# Fitting an antibody to the sheet of ribosomal protein bS6

How does an antibody grip a surface where oily side chains lie among charges of both signs? Covering nonpolar atoms usually pays, but burying a charge costs energy unless a partner replaces the water it loses. That is the problem posed by this largely β-strand site on the small ribosomal subunit protein bS6 from Coprothermobacter.

Target sequence: MNRKYELMVIYRAEDDNGYQEGNDWVTEKVQSYQGQVTKLDPWGLRRLAYPIEKRTQAYYSVFQIELPVENLDEFSQDLKVDERILRFMITRGE

Starting antibody Fv: VH: EVQLVQSGAEVKKPGASVKVSCKASGYTSSFYIDYWVRQAPGQGLEWIGEIIPVYNGPNFNEKFKSRATLTVDTSTSTAYLELSSLRSEDTAVYYCARLSVHFYWGQGTLVTVSS VL: DIQMTQSPSSLSASVGDRVTITCKASQNVLYGLAWFQQKPGKAPKGLIRSASNLQSGVPSRFSGSGSGTDFTLTISSLQPEDFATYYCQQYFSVPRTFGQGTKVEIK

A model of the two together, with the target as the first chain:
């Protein structure tokens, strides 16, 4: 059963190419769990509220996704352990 | 939908400060950016800065960084812009806006700085 | 800072005309690009985000296209209420920057 989620991702990428690779990876990851990305907002490079891993800025994206509810936990774990991902948050969408 | 309602017009002397409020109501997504933008008479739009309330981390246009403060009171759903050391060239309509599923805009607050 | 340059700065058109406004970014902004409409004395109104996503309540005669550095807002059949100034804005990088505006006037 597909459910809508909002996903904010903060990447370790240090340039536009790494950022694009990160967005592609997340999109492919959603698809690998039988989901789809319905919208992607590239919020781009912005300063962090506080340093993370001595970084003072990072790339942000917000995804609107649909994903089978039973796949959410494994999807979240894949994001949690991947080297591209500095931080992420998932909330239930509309 | 989101509605943004701003505080009323202000008249200030050079060197003073102004604090503009922006109260949000209605449904909003979990992730959004609260913008502050100004428009001098007859001019285009100028981004002052922004804050992401879930992180409470402001980012500023360097032009304003030393004089601007952005805050959010989550208990009242109200964002604030405070601009200090006002000059006559700060005369403008100040807008709050929210980037979320859609871009929402407040009605604007005219700040007039004159001696 | 990423500069946003709109073309034309103004245009005159008749009701029913197809209107095209372009916006060029000085650096790649992917699809982090929004379009706004502003009428005199009024706040801006959001039309499009993510280069092509129409906001709800915005008429389907408005459309956006492009990615990277070259973006277009199209009004397929201009209506009397569409005479306004239009702005693009990149939200890919801080500082966020606006185009200088395009004024659409009645011919």
């Amino acid at each position: 059963m597909n459910r809508k989620y909002e996903l904010m991702v903060i990447y370790r990428a240090e340039d536009d190419n790494g950022y694009q690779e990160g967005n592609d990876w997340v999109t492919e990851k959603v698809q690998s769990y039988q989901g789809q990305v319905t919208k992607l907002d590239p919020w781009g490079l912005r300063r962090l509220a506080y340093p993370i891993e001595k970084r003072t800025q990072a790339y942000y994206s917000v995804f609107q996704i649909e994903l089978p509810v039973e796949n959410l936990d494994e999807f979240s774990q894949d994001l949690k352990v991947d080297e591209r991902i500095l931080r992420f948050m998932i909330t239930r969408g509309e | 939908e989101v509605q943004l309602v701003q505080s009323g017009a202000e008249v200030k002397k050079p060197g003073a400060s102004v604090k503009v409020s922006c109260k949000a109501s209605g449904y909003t997504s979990s992730f959004y950016i609260d913008y502050w933008v100004r428009q001098a008479p007859g001019q285009g739009l100028e981004w002052i800065g922004e804050i992401i309330p879930v992180y409470n981390g402001p980012n500023f246009n360097e032009k304003f960084k030393s004089r601007a403060t952005l805050t959010v009171d989550t208990s009242t759903s109200t964002a604030y812009l405070e601009l200090s050391s006002l000059r006559s060239e700060d005369t403008a309509v100040y807008y709050c806006a929210r980037l979320s599923v859609h871009f929402y805009w407040g009605q604007g607050t005219l700040v007039t700085v004159s001696s | 800072d990423i500069q946003m340059t709109q073309s034309p700065s103004s245009l005159s058109a008749s009701v029913g005309d197809r209107v095209t406004i372009t916006c060029k970014a000085s650096q790649n902004v992917l699809y982090g690009l929004a379009w706004f409409q502003q009428k005199p004395g009024k706040a801006p109104k959001g039309l499009i985000r993510s280069a092509s996503n129409l906001q709800s309540g915005v008429p389907s005669r408005f459309s956006g296209s492009g990615s990277g550095t070259d973006f277009t807002l199209t009004i397929s059949s201009l209506q009397p209420e569409d005479f306004a100034t239009y702005y693009c804005q990149q939200y890919f990088s801080v500082p966020r920057t606006f185009g200088q505006g395009t004024k659409v006037e009645i011919k």

Numbering runs sequentially along each chain. Every structure and every verdict on binding here is computed, not measured. Each step alters the current lead, the best design so far, and is compared with it.

## 1. Heavy-chain Phe31→Lys + Gly57→Ile

What do a new charge in CDR-H1 and a branched side chain in CDR-H2 do? Computed binding goes down sharply, and the starting design stays. Heavy-chain Phe31 lies against target Glu6, Leu7, Met8, Val62, Met89 and Thr91, while Gly57 only grazes the target. Lysine probably suits that mostly nonpolar patch poorly, but the variant has no reliable pose, and either substitution could be responsible.

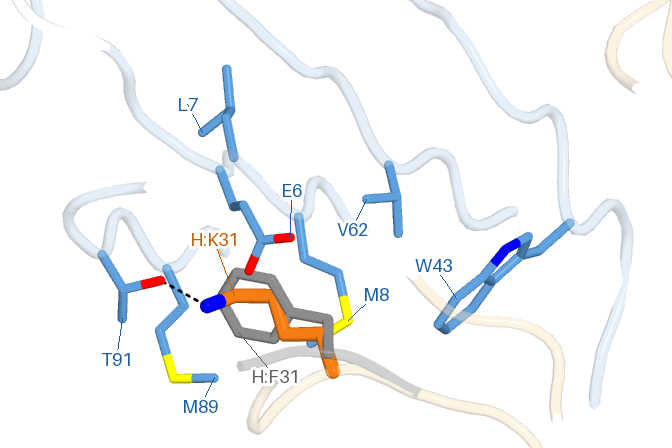
Heavy-chain Phe31→Lys near target Met8, Val62 and Met89, with the old side chain gray, the new one orange and target residues blue. Each close-up shows one of several predicted models, with close polar atoms joined by dashes; only those that persist from model to model count as bonds in the text.

## 2. Heavy-chain Glu50→Leu

Can leucine stand in for this CDR-H2 acid? The substitution is strongly disfavored by the calculation and is dropped. Heavy-chain Glu50 forms a salt bridge with target Arg46, which leucine cannot do. No trustworthy pose emerges, suggesting that the charge pair helps locate the antibody.

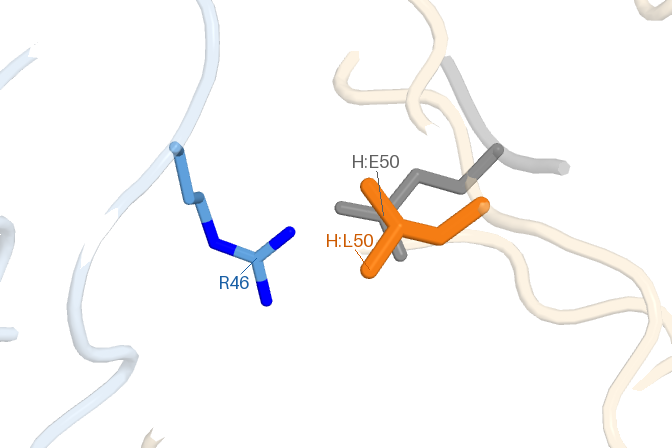
Heavy-chain Glu50→Leu beside target Arg46.

## 3. Heavy-chain Tyr55→Leu

What happens when a CDR-H2 ring becomes aliphatic? Computed binding goes up, giving a new lead. Tyrosine rests on target Met8 and Ile10; leucine rests on Met8 and Tyr60, and heavy-chain Tyr27 now reaches target Glu94. This patch may prefer a side chain with no hydroxyl to bury.

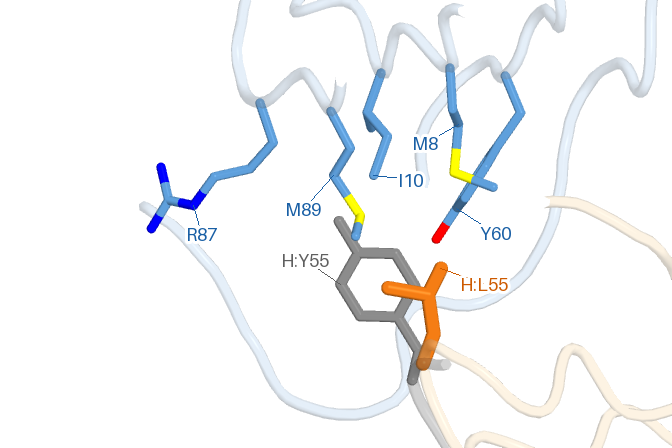
Heavy-chain Tyr55→Leu among target Met8, Ile10 and Tyr60.

## 4. Heavy-chain Gly57→Phe + light-chain Ser50→Val

How does extra nonpolar bulk in both CDR2 loops fare? The calculation sees about the same binding, so the lead stays. Heavy-chain Phe57 covers target Arg47, Leu48 and Ala49, while light-chain Val50 gives up serine's hydrogen bond to target Asp41. Gain and loss may cancel, or both may matter little.

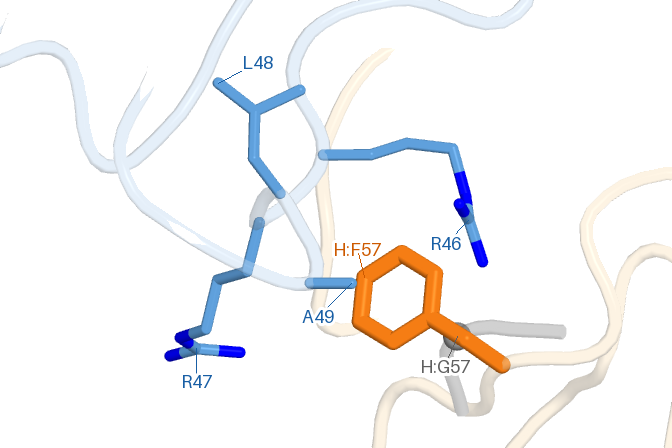
Heavy-chain Gly57→Phe along target Arg46, Arg47, Leu48 and Ala49.

## 5. Heavy-chain Asn56→Asp + light-chain Tyr91→Arg

What comes of adding charges to CDR-H2 and CDR-L3? The pair is predicted to destabilize the complex and is discarded. Heavy-chain Asp56 gains a salt bridge to target Arg46 and a hydrogen bond to Tyr60. However, light-chain Arg91 loses tyrosine's hydrogen bond to target Asp41, and light-chain Tyr31 leaves target Leu40 and Pro42. Those losses may outweigh the new bonds.

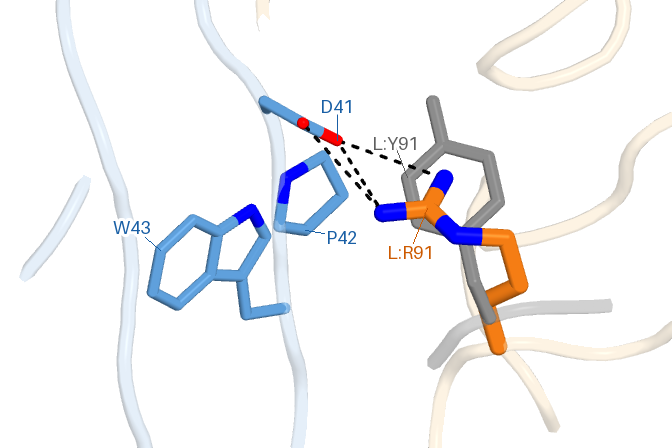
Light-chain Tyr91→Arg near target Asp41, Pro42 and Trp43.

## 6. Light-chain Phe92→Tyr

Does one added hydroxyl in CDR-L3 matter? Computed binding hardly moves, and phenylalanine stays. Both rings touch target Asp16, Tyr19 and Gly44, and both residues bond backbone to backbone with target Leu45. Tyrosine adds a hydrogen bond to Asp16, which perhaps only replaces one to water.

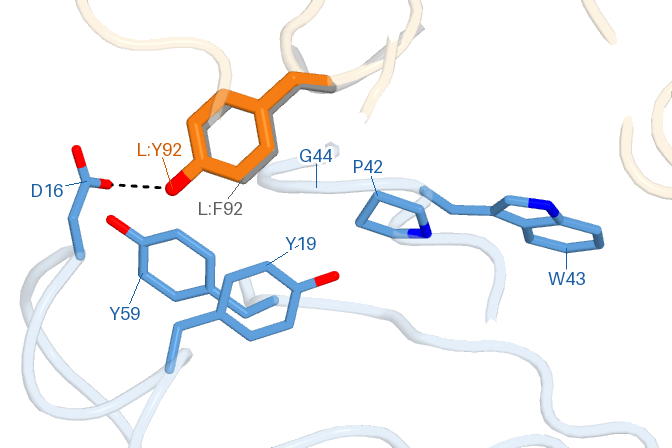
Light-chain Phe92→Tyr near target Asp16, Tyr19 and Gly44.

## 7. Heavy-chain Tyr27→Trp

What about a larger ring in CDR-H1? Tryptophan is inferior by the score and is not kept. Tyrosine leans on Glu94, the target's last residue, whereas tryptophan finds no lasting contact. Extra surface probably helps only if it can lie against something.

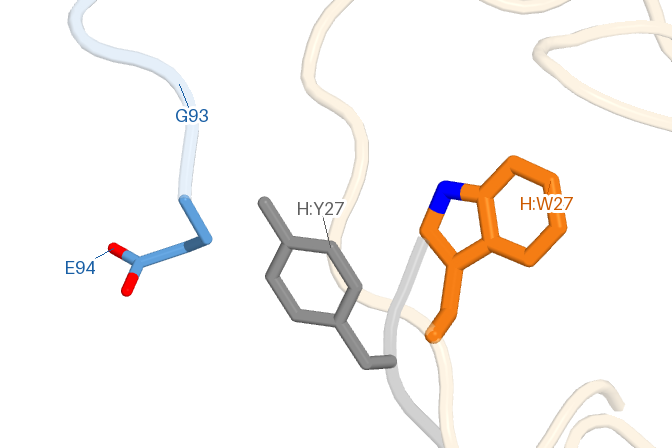
Heavy-chain Tyr27→Trp near target Gly93 and Glu94.

## 8. Heavy-chain Tyr27→Arg + Phe31→Trp + light-chain Ser50→His

How do these changes to CDR-H1 and CDR-L2 combine? They are predicted to destabilize the complex severely, leaving the lead unchanged. Heavy-chain Arg27 forms a salt bridge with target Glu94, and Trp31 occupies the phenylalanine's patch while bonding to target Glu6's backbone. Light-chain His50 trades the bond to target Asp41 for contacts with Leu40 and Pro42, which light-chain Tyr31 loses. Crowding is possible, but these contacts do not explain so large a fall.

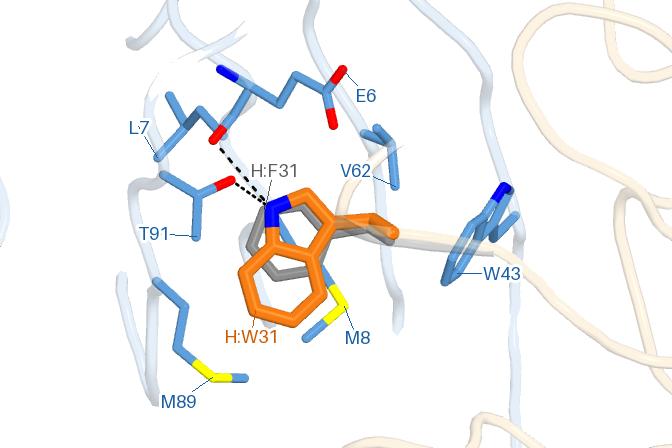
Heavy-chain Phe31→Trp among target Glu6, Met8, Trp43 and Met89.

## 9. Heavy-chain Glu50→Trp + Ile52→Glu

Can the CDR-H2 acid move two positions along? The calculation heavily disfavors this pair, and it is dropped. In the lead, heavy-chain Glu50 pairs with target Arg46, and Ile52 touches target Trp43 and Arg46. As in step 2, a variant without Glu50 has no dependable pose, although placing an acid beside Trp43 could also hurt.

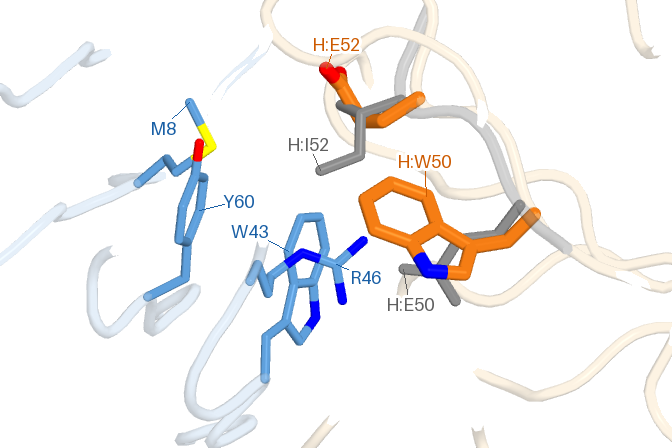
Heavy-chain Glu50→Trp + Ile52→Glu near target Trp43, Arg46 and Tyr60.

## 10. Heavy-chain Ser29→Thr + Ser30→Ala

What do two small CDR-H1 substitutions achieve? The variant is superior by the score and becomes the current lead. Heavy-chain Thr29 settles against target Glu6, which serine only brushed. Ala30 loses the side-chain hydrogen bonds to target Glu6 and Thr91, yet keeps its backbone bond to Glu6 and still touches Thr91. Closer packing may be the benefit, though neither substitution is tested alone.

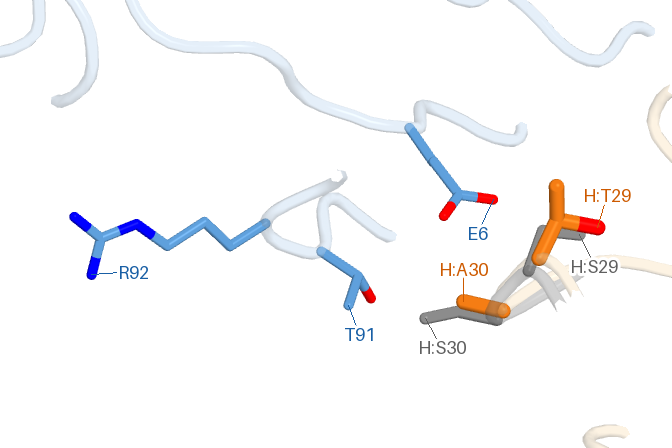
Heavy-chain Ser29→Thr + Ser30→Ala beside target Glu6 and Thr91.

## 11. Light-chain Asn53→Asp

What does turning a CDR-L2 amide into an acid do? It is predicted to stabilize the complex and is carried forward. Asparagine has no steady partner, while aspartate forms a salt bridge with target Lys39. The new charge pair may contribute, though that does not make it indispensable.

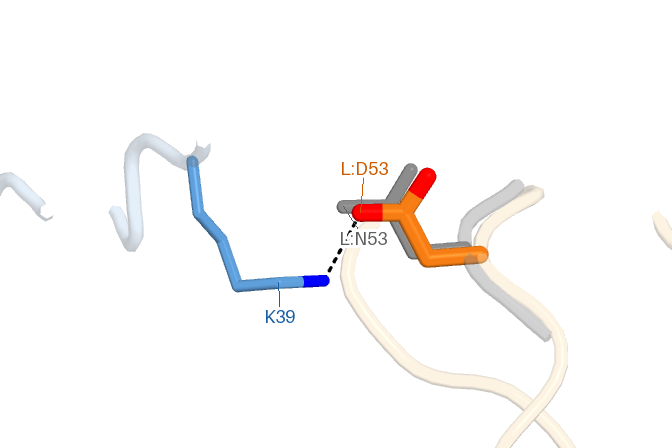
Light-chain Asn53→Asp beside target Lys39.

## 12. Heavy-chain Leu55→Phe + Gly57→Ser + light-chain Phe92→Gly

What if CDR-H2 gains a ring while CDR-L3 loses one? The calculation finds little difference, and the lead stands. Heavy-chain Phe55 reaches target Met8 and Met89 as well as Tyr60, and Ser57's backbone bonds to target Arg46. Light-chain Gly92 loses the ring's packing but preserves the backbone bond to target Leu45. The heavy-chain gains may mask a cost there.

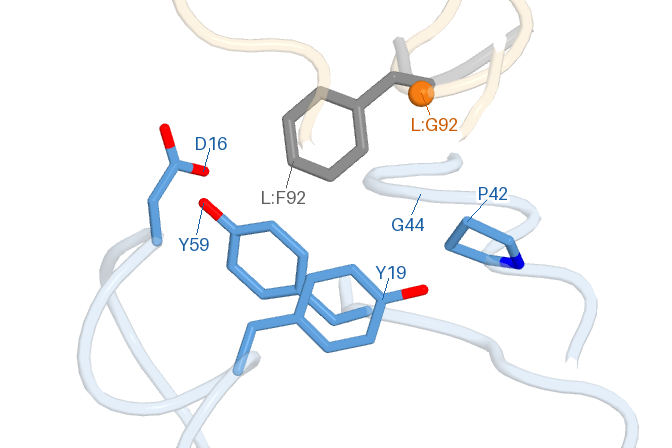
Light-chain Phe92→Gly near target Asp16, Tyr19 and Gly44.

## 13. Heavy-chain Gly57→Ala + light-chain Ser50→Ala + Ser93→Tyr

How do two alanines and a CDR-L3 tyrosine fare? Computed binding goes up, and all three enter the lead. Heavy-chain Ala57 touches target Ala49 and bonds through its backbone to Arg46. Light-chain Ala50 surrenders the hydrogen bond to target Asp41. Light-chain Tyr93 packs against target Leu45, which serine scarcely reached, and hydrogen-bonds to Asp16. Better coverage of this edge is a plausible cause, but the credit cannot be divided.

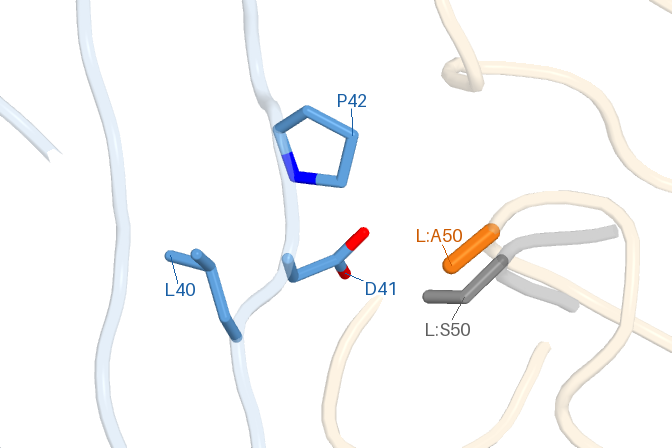
Light-chain Ser50→Ala near target Leu40, Asp41 and Pro42.

## 14. Heavy-chain Leu99→His + light-chain Arg96→Gln

What follows from changing both CDR3 loops? The calculation favors the pair, which is retained. Heavy-chain His99 hydrogen-bonds to target Asp41, where leucine made only glancing contact. Light-chain Gln96 removes a positive charge from beside target Arg46. A new polar partner and less repulsion could each help, even though heavy-chain Ala57 loses its backbone bond to Arg46.

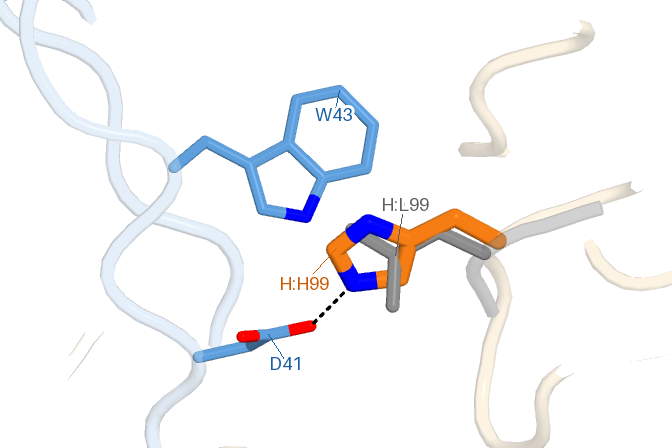
Heavy-chain Leu99→His near target Asp41 and Trp43.

## 15. Light-chain Asp53→Pro

What does proline do at this CDR-L2 position? Computed binding is about level, so aspartate stays. The salt bridge to target Lys39 disappears, as does that between light-chain Arg49 and target Asp41. Light-chain Asn28 gains a hydrogen bond to target Asp16, and light-chain Tyr91 meets target Pro42. These shifts may compensate, but the Lys39 bridge appears replaceable.

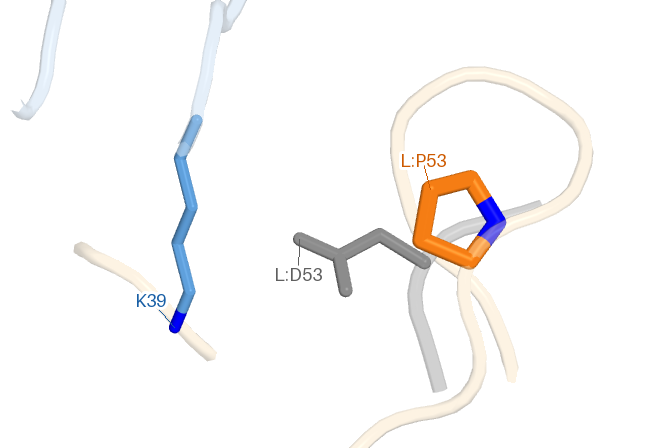
Light-chain Asp53→Pro beside target Lys39.

## 16. Light-chain Leu30→Ser + Tyr31→Lys + Phe92→Tyr

How do more polar CDR-L1 and CDR-L3 loops behave? Predicted binding is essentially unchanged, and the lead remains. Light-chain Ser30 abandons leucine's contacts with target Asp16, Tyr19 and Gln20, and Lys31 only skims target Pro42. Light-chain Tyr92 again bonds to Asp16. Since that substitution was neutral alone, the lost CDR-L1 packing probably contributes little.

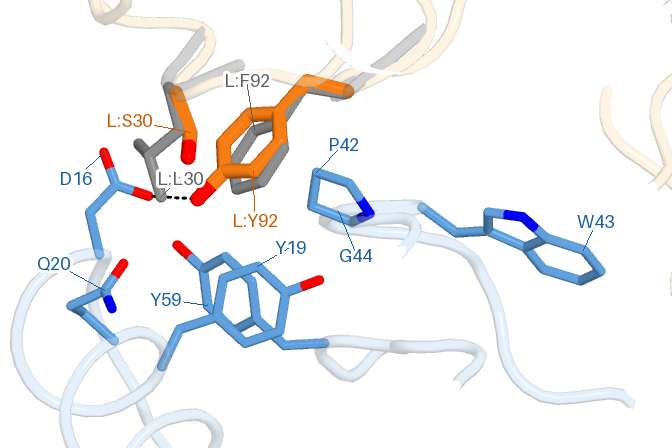
Light-chain Leu30→Ser + Phe92→Tyr near target Asp16, Tyr19 and Gln20.

## 17. Heavy-chain Ala30→Ser + Leu55→Phe

What do a restored CDR-H1 hydroxyl and a CDR-H2 ring bring? The variant ties by the score and is not adopted. Heavy-chain Ser30 regains its hydrogen bonds to target Glu6 and Thr91, while Phe55 adds target Met8, Ile10 and Met89 to leucine's contact with Tyr60. The contacts do not explain why this brings no gain.

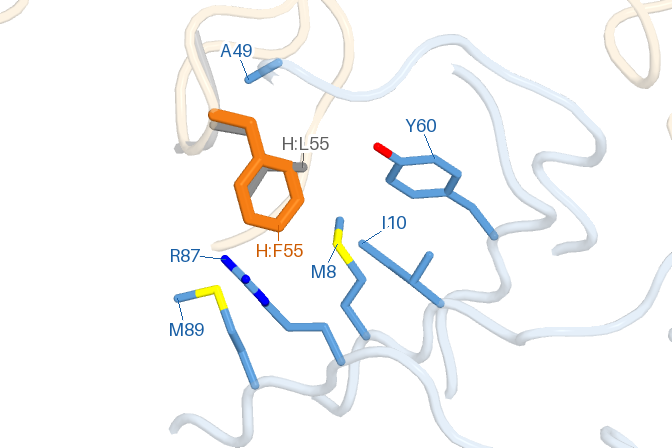
Heavy-chain Leu55→Phe among target Met8, Ile10, Tyr60 and Met89.

## What this target asks of a binder

The best design is the lead from step 14, predicted to bind far better than the start, with a confidently modelled interface. It carries heavy-chain Ser29→Thr + Ser30→Ala + Tyr55→Leu + Gly57→Ala + Leu99→His and light-chain Ser50→Ala + Asn53→Asp + Ser93→Tyr + Arg96→Gln.

Final sequence: VH: EVQLVQSGAEVKKPGASVKVSCKASGYTTAFYIDYWVRQAPGQGLEWIGEIIPVLNAPNFNEKFKSRATLTVDTSTSTAYLELSSLRSEDTAVYYCARHSVHFYWGQGTLVTVSS VL: DIQMTQSPSSLSASVGDRVTITCKASQNVLYGLAWFQQKPGKAPKGLIRAASDLQSGVPSRFSGSGSGTDFTLTISSLQPEDFATYYCQQYFYVPQTFGQGTKVEIK

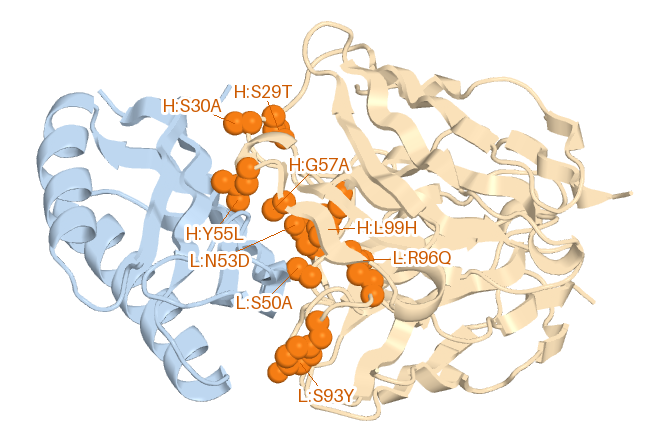
The final complex, with the target pale blue, the binder pale orange and side chains that differ from the start as orange spheres.

On the heavy chain, the predictions favor an acid at position 50 facing target Arg46, and nonpolar side chains across the sheet: Phe31 over target Met8, Val62 and Met89, Ile33 and Ile52 on target Trp43, and Leu55 on target Tyr60. As parts of combinations, they also favor compact residues at 29, 30 and 57, and histidine at 99 facing target Asp41.

On the light chain, the favored design has Tyr91 bonding to target Asp41, position 92 pairing its backbone with target Leu45, Tyr93 reaching target Asp16, and a neutral residue at 96. Aspartate or proline serves at 53, and positions 30 and 31 appear tolerant.

The predictions argue against replacing heavy-chain Glu50 or putting tryptophan at heavy-chain 27. They counsel caution with lysine or tryptophan at heavy-chain 31 and arginine at light-chain 91, each tried only in combination. They favor keeping the core packing and the Arg46 charge pair over simply adding hydrogen bonds or salt bridges.